# Side-chain replacements in a minibinder against an auxin responsive protein

The target was an auxin responsive protein from Poaceae.

Target sequence: MAKKIAPAANLKQILRRCSSLGRRQQQQGAVPRGHFPVYVGESRRRYVVPIACLEHPDFLVLLRKAEEEFGFEHDAVITLPCHEADFEALLAALTA

Starting minibinder sequence: MSIFIVVDFEFKDEDGEENDGILIFNVERQRLYVIVDGQGPYILDGSEKLDLTEEEAKEYAKEIMEEIKEVFEELGIKLKDEKIIEVN

A model of the two together, with the target as the first chain:
């Protein structure tokens, strides 16, 4: 029988680490404040997108598809299983 | 149908700088994403996908939302917005 997780302790650890590290990692890969990188398609083309994109249902559909296609053993990056053109159209719609 | 928790937040780091962040939790997959200014994603996987009815998943989402709010209050993190989003 599947067991519910208790994320509070893990969340505290993550947030304390973020506070301790500060913005130092913000300089890696030229990622501006309020943005994060994703990788798209078979080519794994890198896009840097606003964090606000993650609150949109259309983006969450892609995230769910990635979880279904790649399972639970992901790298520590977000890879989206869609064509670059489709992703670019989505970004244009979300940022308009 | 999947249920996601989405929480926008901000906090002041140990260097005194303000940071924006977002927390994503896929309820049925038990996968947690935490992304803050220039950091992340921090991804935590649950051991197994939950086999929940729609009603159980909605109730679990509410329970997790309350846990998140308690952590934010304990750590002095400002909650900006919270949503429970159903996607097809």
């Amino acid at each position: 029988m599947a067991k519910k997780i208790a994320p509070a302790a893990n969340l505290k650890q993550i947030l304390r680490r973020c506070s301790s590290l500060g913005r130092r990692q913000q300089q890696q890969g030229a990622v501006p404040r309020g943005h994060f990188p994703v990788y798209v398609g078979e080519s794994r083309r890198r896009y840097v997108v606003p964090i606000a994109c993650l609150e949109h249902p259309d983006f969450l559909v892609l995230l769910r598809k990635a979880e279904e296609e790649f399972g639970f053993e992901h790298d520590a990056v977000i890879t989206l299983p869609c064509h670059e053109a489709d992703f670019e159209a989505l970004l244009a719609a979300l940022t308009a | 149908m999947s249920i996601f928790i989405v929480v926008d937040f901000e906090f002041k780091d140990e260097d005194g700088e303000e940071n924006d962040g977002i927390l994503i939790f896929n309820v049925e997959r038990q996968r947690l994403y935490v992304i803050v200014d220039g950091q992340g994603p921090y991804i935590l996987d649950g051991s197994e996908k939950l086999d929940l009815t729609e009603e159980e998943a909605k109730e679990y989402a509410k329970e997790i939302m309350e846990e998140i709010k308690e952590v934010f209050e304990e750590l002095g993190i400002k909650l900006k917005d919270e949503k429970i989003i159903e996607v097809n």

All structures and binding outcomes here came from prediction, and none was measured.

## Trial 1: F4L

F4L was predicted to weaken binding, so the starting design remained the parent. In the binder's first strand, Phe4 had rested against target Leu60 and Arg64. The smaller leucine met target Leu54 instead, and the binder shifted on the target. The aromatic ring may have supplied the reach needed to hold this strand against the target helix.

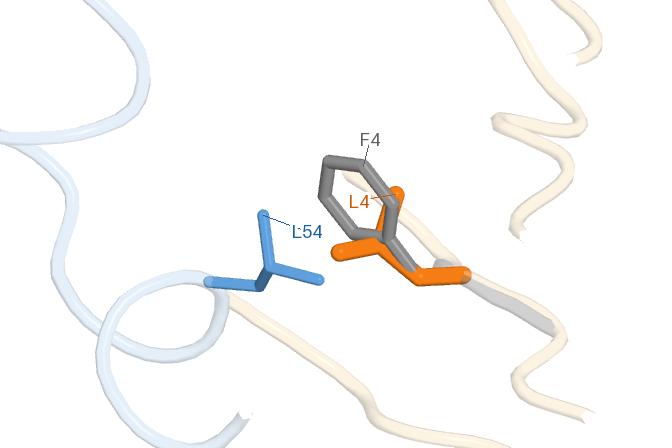
F4L near target Leu54, with the old binder laid onto the new pose, the old side chain gray, the new one orange and the target blue. These views use one predicted model apiece and draw its polar contacts as dashes; the description keeps to bonds found in a majority of the models.

## Trial 2: R31M

Predicted affinity rose with R31M, which was carried forward. In the binder's third strand, Arg31 had lain against target Glu67 and Phe72 and hydrogen-bonded to the backbone of Gly71 and Phe72. Methionine gave up those bonds but kept the packing, while binder Tyr33 and Ile43 also reached Phe72. A flexible, nonpolar side chain probably suited the cluster around this target ring better than a charged one.

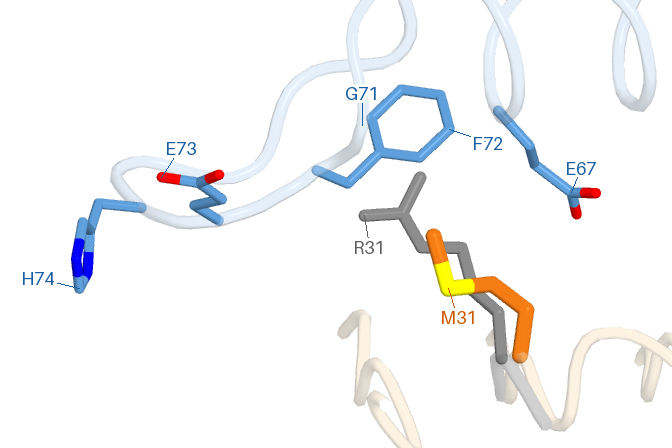
R31M beside target Glu67, Gly71 and Phe72.

## Trial 3: I22M+I77K

I22M+I77K was predicted to be neutral, and the parent stayed. In the binder's second strand, Met22 covered target Ile51 and Leu54 as isoleucine had. In a binder loop, Lys77 only grazed target Leu15, against which Ile77 had sat. A new backbone hydrogen bond between binder Gly38 and target His35 may have helped offset that loss.

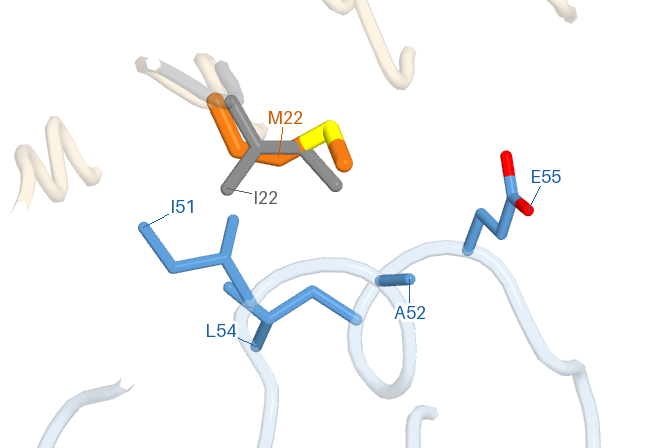
I22M beside target Ile51 and Leu54.

## Trial 4: F4I+D20H

F4I+D20H ranked worse than the parent and was dropped. Binder Ile4 still touched target Leu60, as phenylalanine had. In the binder's second strand, His20 stayed against target Arg33 but lacked the salt bridge made by Asp20. Either the missing charge or the missing ring could have been responsible, the latter in keeping with trial 1.

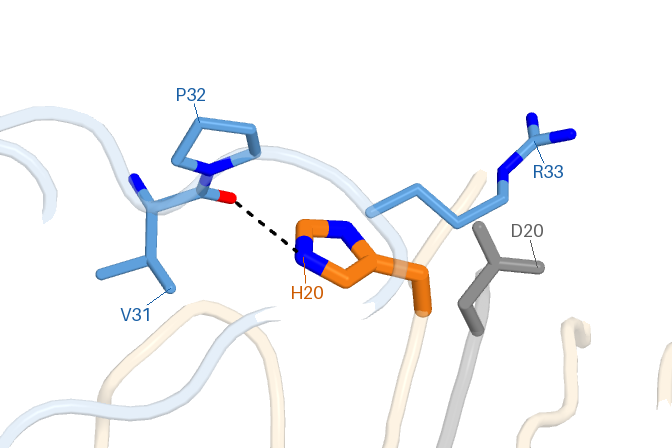
D20H beside target Val31, Pro32 and Arg33.

## Trial 5: V34L+L44F

V34L+L44F brought a predicted loss and was not kept. In the binder's third strand, position 34 moved from target Ile14 to Leu15 and Cys18. In the fourth, position 44 left target Asn10 for Ile14 and His74. The binder settled differently, and its Phe9 lost target Leu15. Together, the larger side chains may have crowded this face of the target helix.

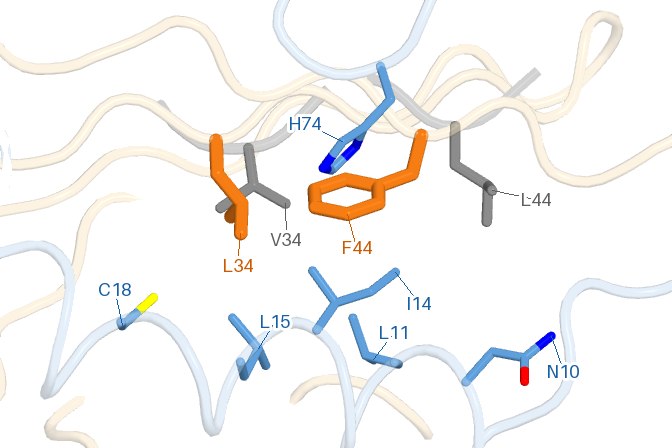
V34L+L44F among target Asn10, Ile14, Leu15, Cys18 and His74.

## Trial 6: D45P+V87I

D45P+V87I was predicted to strengthen binding, and both replacements entered the parent. Binder Asp45, in a loop, had only brushed target Phe72, whereas proline lay against Glu73 and His74. In the binder's fifth strand, Ile87 kept valine's contacts with target Pro57, Leu60 and Val61 and added Arg64. Fuller packing, a stiffer loop or the removal of an acid near target Glu73 could each have helped.

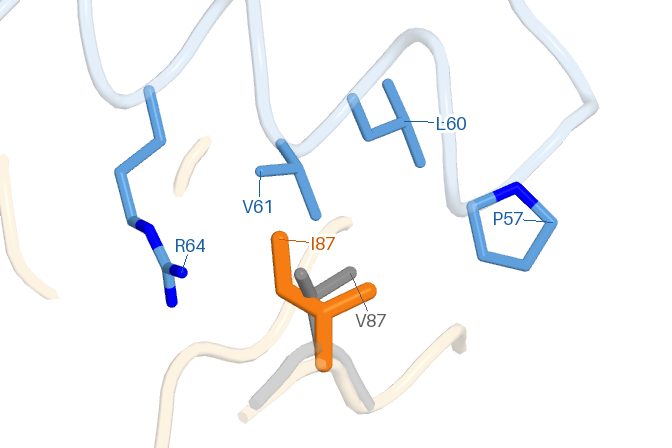
V87I beside target Pro57, Leu60, Val61 and Arg64.

## Trial 7: V71L

With V71L, predicted affinity fell, so valine stayed. From the binder's helix, Val71 had fitted among target Ala8, Leu11 and Lys12. Leucine retained the last two but lost Ala8, and binder Gln30 lost its hydrogen bond to the backbone of target Lys3. Since both side chains are nonpolar, the shorter shape of valine probably made the difference.

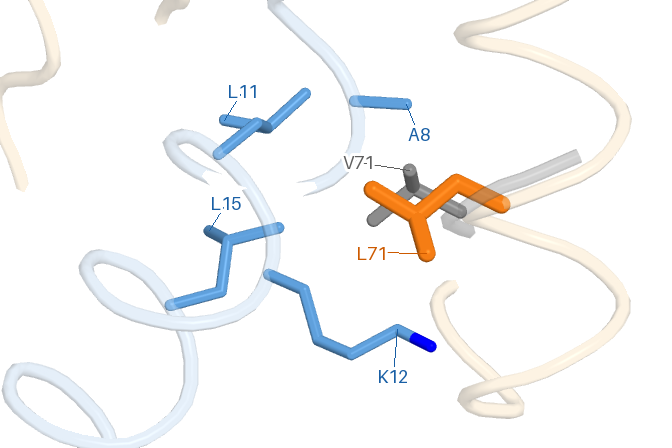
V71L beside target Ala8, Leu11 and Lys12.

## Trial 8: S2D+K83Y

S2D+K83Y ranked far worse and was discarded. In the binder's first strand, Ser2 had hydrogen-bonded to target Arg64, and in its fifth, Lys83 had formed a salt bridge with target Glu55. The binder now sat differently, with Asp2 near the like-charged Glu55 and Tyr83 against target Arg33, bonded to the Gly34 backbone. Adding an acid while removing a base plausibly made the sheet a poorer partner for Glu55.

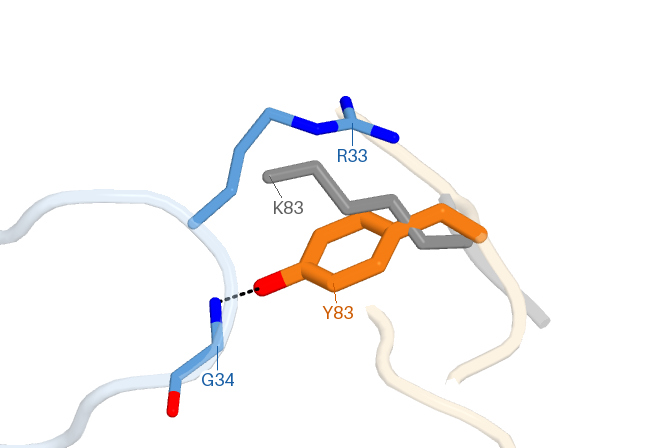
K83Y near target Arg33 and Gly34, with the old binder laid onto the new pose.

## Trial 9: I24V+D51E

I24V+D51E gave a predicted gain and became the parent. In the binder's second strand, Val24 touched target Leu54 just as isoleucine had. Binder loop position 51 made no lasting contact with the target as either acid, and binder Ile35 lost its contact with target Ile51. The contacts did not explain the gain.

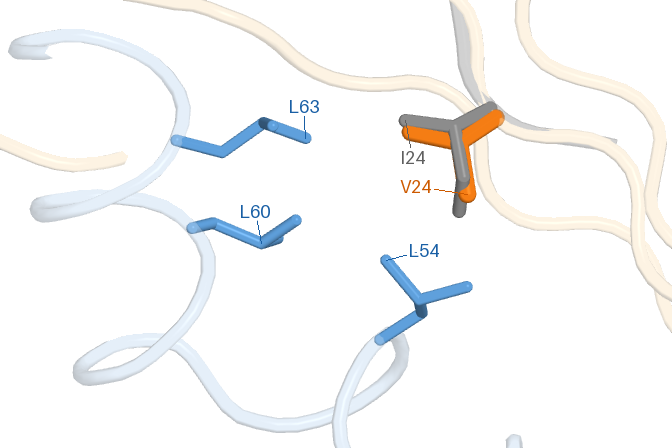
I24V near target Leu54, Leu60 and Leu63.

## Trial 10: F9L+F25M

F9L+F25M was predicted to be deleterious, leaving the parent unchanged. In the binder's first strand, Phe9 had leaned on target Leu15, while Phe25 in the second had skimmed target Pro7. Neither replacement held a consistent contact. Binder Gln30 also lost its hydrogen bonds to the backbone of target Lys3 and Ile5, suggesting that one or both rings helped seat the target's N-terminal region.

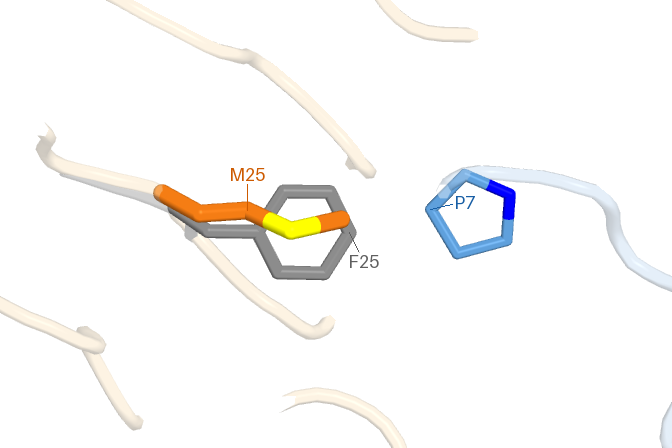
F25M near target Pro7.

## Trial 11: L32P+V34I

L32P+V34I lowered predicted affinity and was set aside. In the binder's third strand, position 32 exchanged target Leu11 for Ile5. Binder Val34 had rested on target Ile14, but isoleucine made only glancing contacts along that helix, and the binder moved. Proline lacks the amide hydrogen used in strand pairing and may have distorted the sheet. Extra bulk at position 34 was also a suspect, as in trial 5.

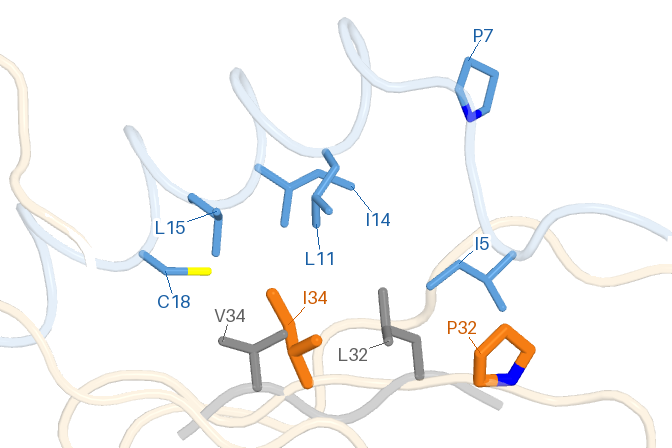
L32P+V34I near target Ile5, Leu11, Ile14, Leu15 and Cys18.

## Trial 12: Q30V+Y33D

Q30V+Y33D produced a large predicted loss and was rejected. Both positions lay in the binder's third strand. Val30 still touched target Ile5 but could not reproduce glutamine's hydrogen bonds to the Lys3 and Ile5 backbone. Binder Tyr33 had contacted target Leu63, Glu67 and Ile78 and hydrogen-bonded to Glu67. Aspartate surrendered all of this and put a negative charge beside that glutamate. Repulsion probably compounded the lost bonds and packing, although the two replacements were not separated.

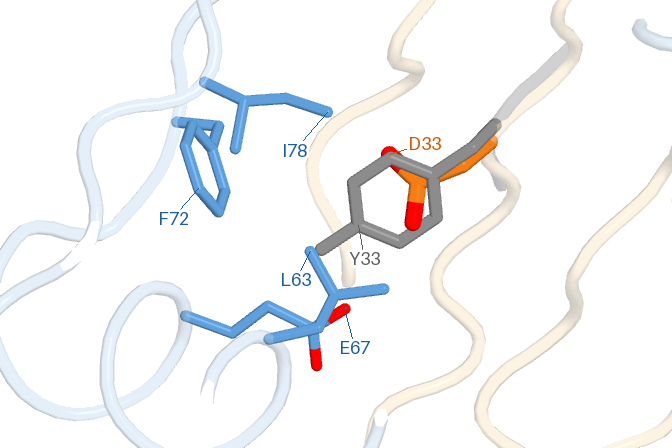
Y33D among target Leu63, Glu67, Phe72 and Ile78.

## Trial 13: D8N+L23G

D8N+L23G ranked about level with the parent and was not adopted. In the binder's first strand, Asp8 had sat near the like charge of target Glu55, and asparagine turned this into a hydrogen bond. In the second strand, Gly23 lost leucine's contact with target Leu11. A benefit and a cost may have cancelled, or neither replacement may have mattered much.

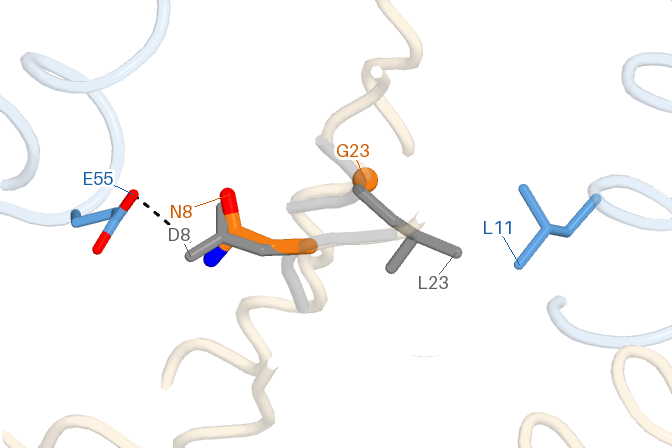
D8N+L23G with target Glu55 and Leu11.

## Trial 14: L23I+D37E+G40E

L23I+D37E+G40E was predicted to be beneficial, and all three were carried forward. Binder Ile23 preserved the contact with target Leu11. In the loop after the binder's third strand, Glu37 kept aspartate's hydrogen bond to the target Gly34 backbone, trading a salt bridge with Arg33 for packing against Gly34 and Ile51.

Binder Gly40 had scarcely reached target Pro37, whereas Glu40 formed a salt bridge with Arg46 and lay against Gln25, hydrogen-bonding to it through its own backbone. The new charge pair was a plausible source of the gain, but no replacement was tested alone.

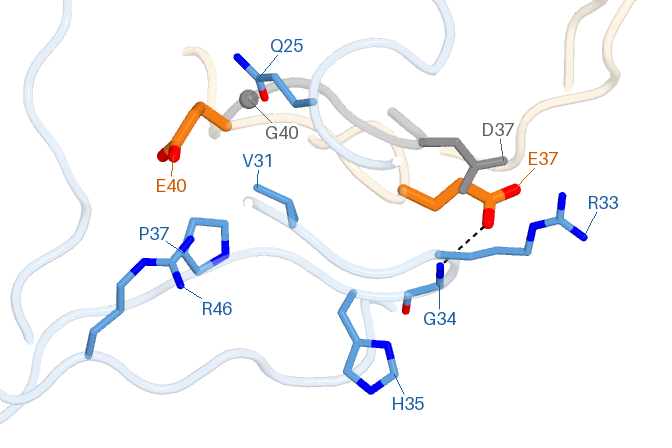
D37E+G40E among target Gln25, Arg33, Gly34, Pro37 and Arg46.

## Trial 15: K12L+E37D

K12L+E37D was predicted to weaken binding, so the parent stood. In the binder's first strand, position 12 had only marginal contact with target Ser19 before and after. Binder Asp37 kept the bond to the target Gly34 backbone but left Ile51 for Arg33, and binder Gly38 lost its backbone pairing with target His35. These changes suggested that the longer glutamate positioned the loop better, though a cost from Leu12 remained possible.

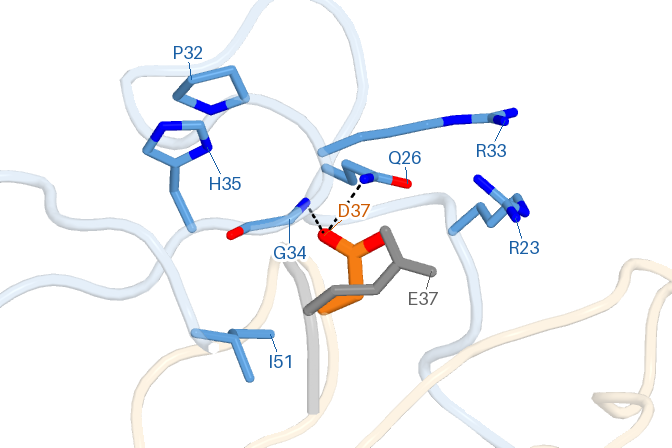
E37D near target Arg33, Gly34, His35 and Ile51.

## Trial 16: E37D+G38Q

E37D+G38Q ranked worse and was not retained. Binder Asp37 formed a salt bridge with target Arg33 but again lost Ile51. Next to it, Gln38 gave up glycine's backbone pairing with target His35, instead hydrogen-bonding with Gln27 and Val31 and touching Pro32 and Arg33. Both returns to aspartate thus accompanied predicted losses, which supported a preference for Glu37 without isolating it.

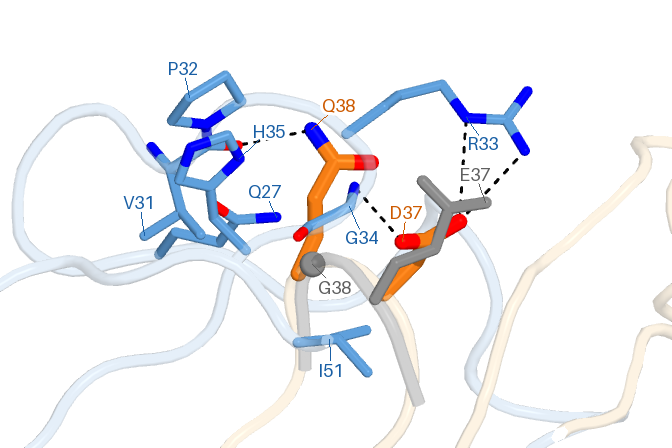
E37D+G38Q near target Gln27, Val31, Arg33, His35 and Ile51.

## Trial 17: Q39I+I85K

Predicted affinity fell sharply with Q39I+I85K, and neither was kept. Binder Gln39 had hydrogen-bonded from its loop to the backbone of target Cys18 and Gly22; isoleucine touched both but had no polar group for such bonds. In the binder's fifth strand, Ile85 had covered target Pro57 and Leu60. Lysine kept Leu60 and bonded to the Glu55 backbone but lost Pro57. Removing a polar anchor and placing a charge on a nonpolar patch could both have been costly.

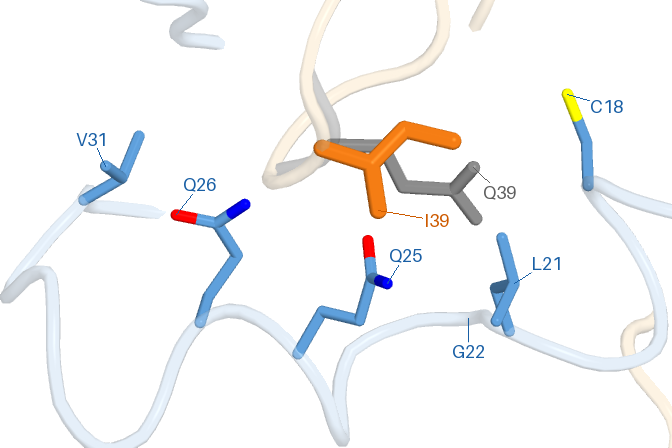
Q39I beside target Cys18, Leu21, Gly22 and Gln25.

## Trial 18: E48I

E48I left predicted affinity essentially unchanged, and the parent was retained. Binder Glu48, in a loop, had touched target Ala2, while isoleucine found no regular partner. This contact at the tip of the target chain probably contributed little.

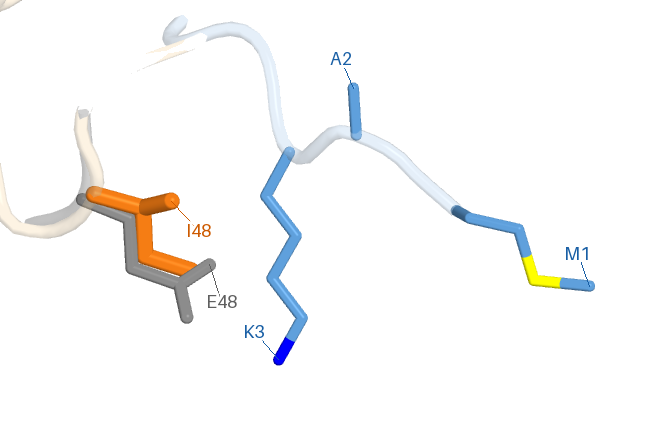
E48I near target Met1, Ala2 and Lys3.

## What this target wants from a binder

The best design emerged from trial 14 and carried L23I+I24V+R31M+D37E+G40E+D45P+D51E+V87I. It ranked far better than the start, and its interface was predicted with confidence.

Final sequence: MSIFIVVDFEFKDEDGEENDGIIVFNVERQMLYVIVEGQEPYILPGSEKLELTEEEAKEYAKEIMEEIKEVFEELGIKLKDEKIIEIN

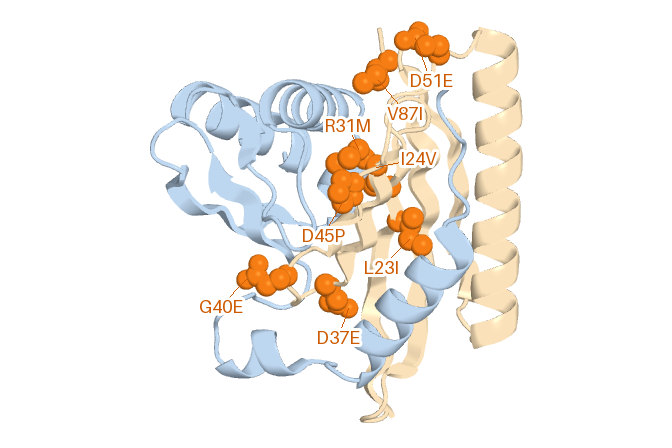
The final complex, with the target pale blue, the binder pale orange and the side chains that differ from the start as orange spheres.

The predictions favored closely fitted nonpolar side chains on two target surfaces. Binder Phe9, Val34, Val71 and their neighbors met the helix bearing target Leu11, Ile14 and Leu15. Binder Phe4, Ile22, Val24, Ile85 and Ile87 covered the surface running from target Ile51 to Arg64. Beside target Phe72, methionine was preferred to arginine at binder position 31, the only gain traced to a single replacement.

The favored designs also held polar anchors: binder Gln30 and Gln39 on the target backbone, Tyr33 on target Glu67, Ser2 on target Arg64 and Lys83 opposite target Glu55. In the binder loop, Glu37 and Gly38 bonded to the backbone of target Gly34 and His35, while Glu40 paired with target Arg46.

The predictions argued against leucine at binder positions 4 and 71. On the less direct evidence of paired replacements, they also disfavored losing the rings at 9 and 25, proline at 32, extra bulk at 34 and the shorter acid at 37. Each of the largest predicted losses combined the removal of a polar anchor with a new charge beside a like charge or on a nonpolar patch.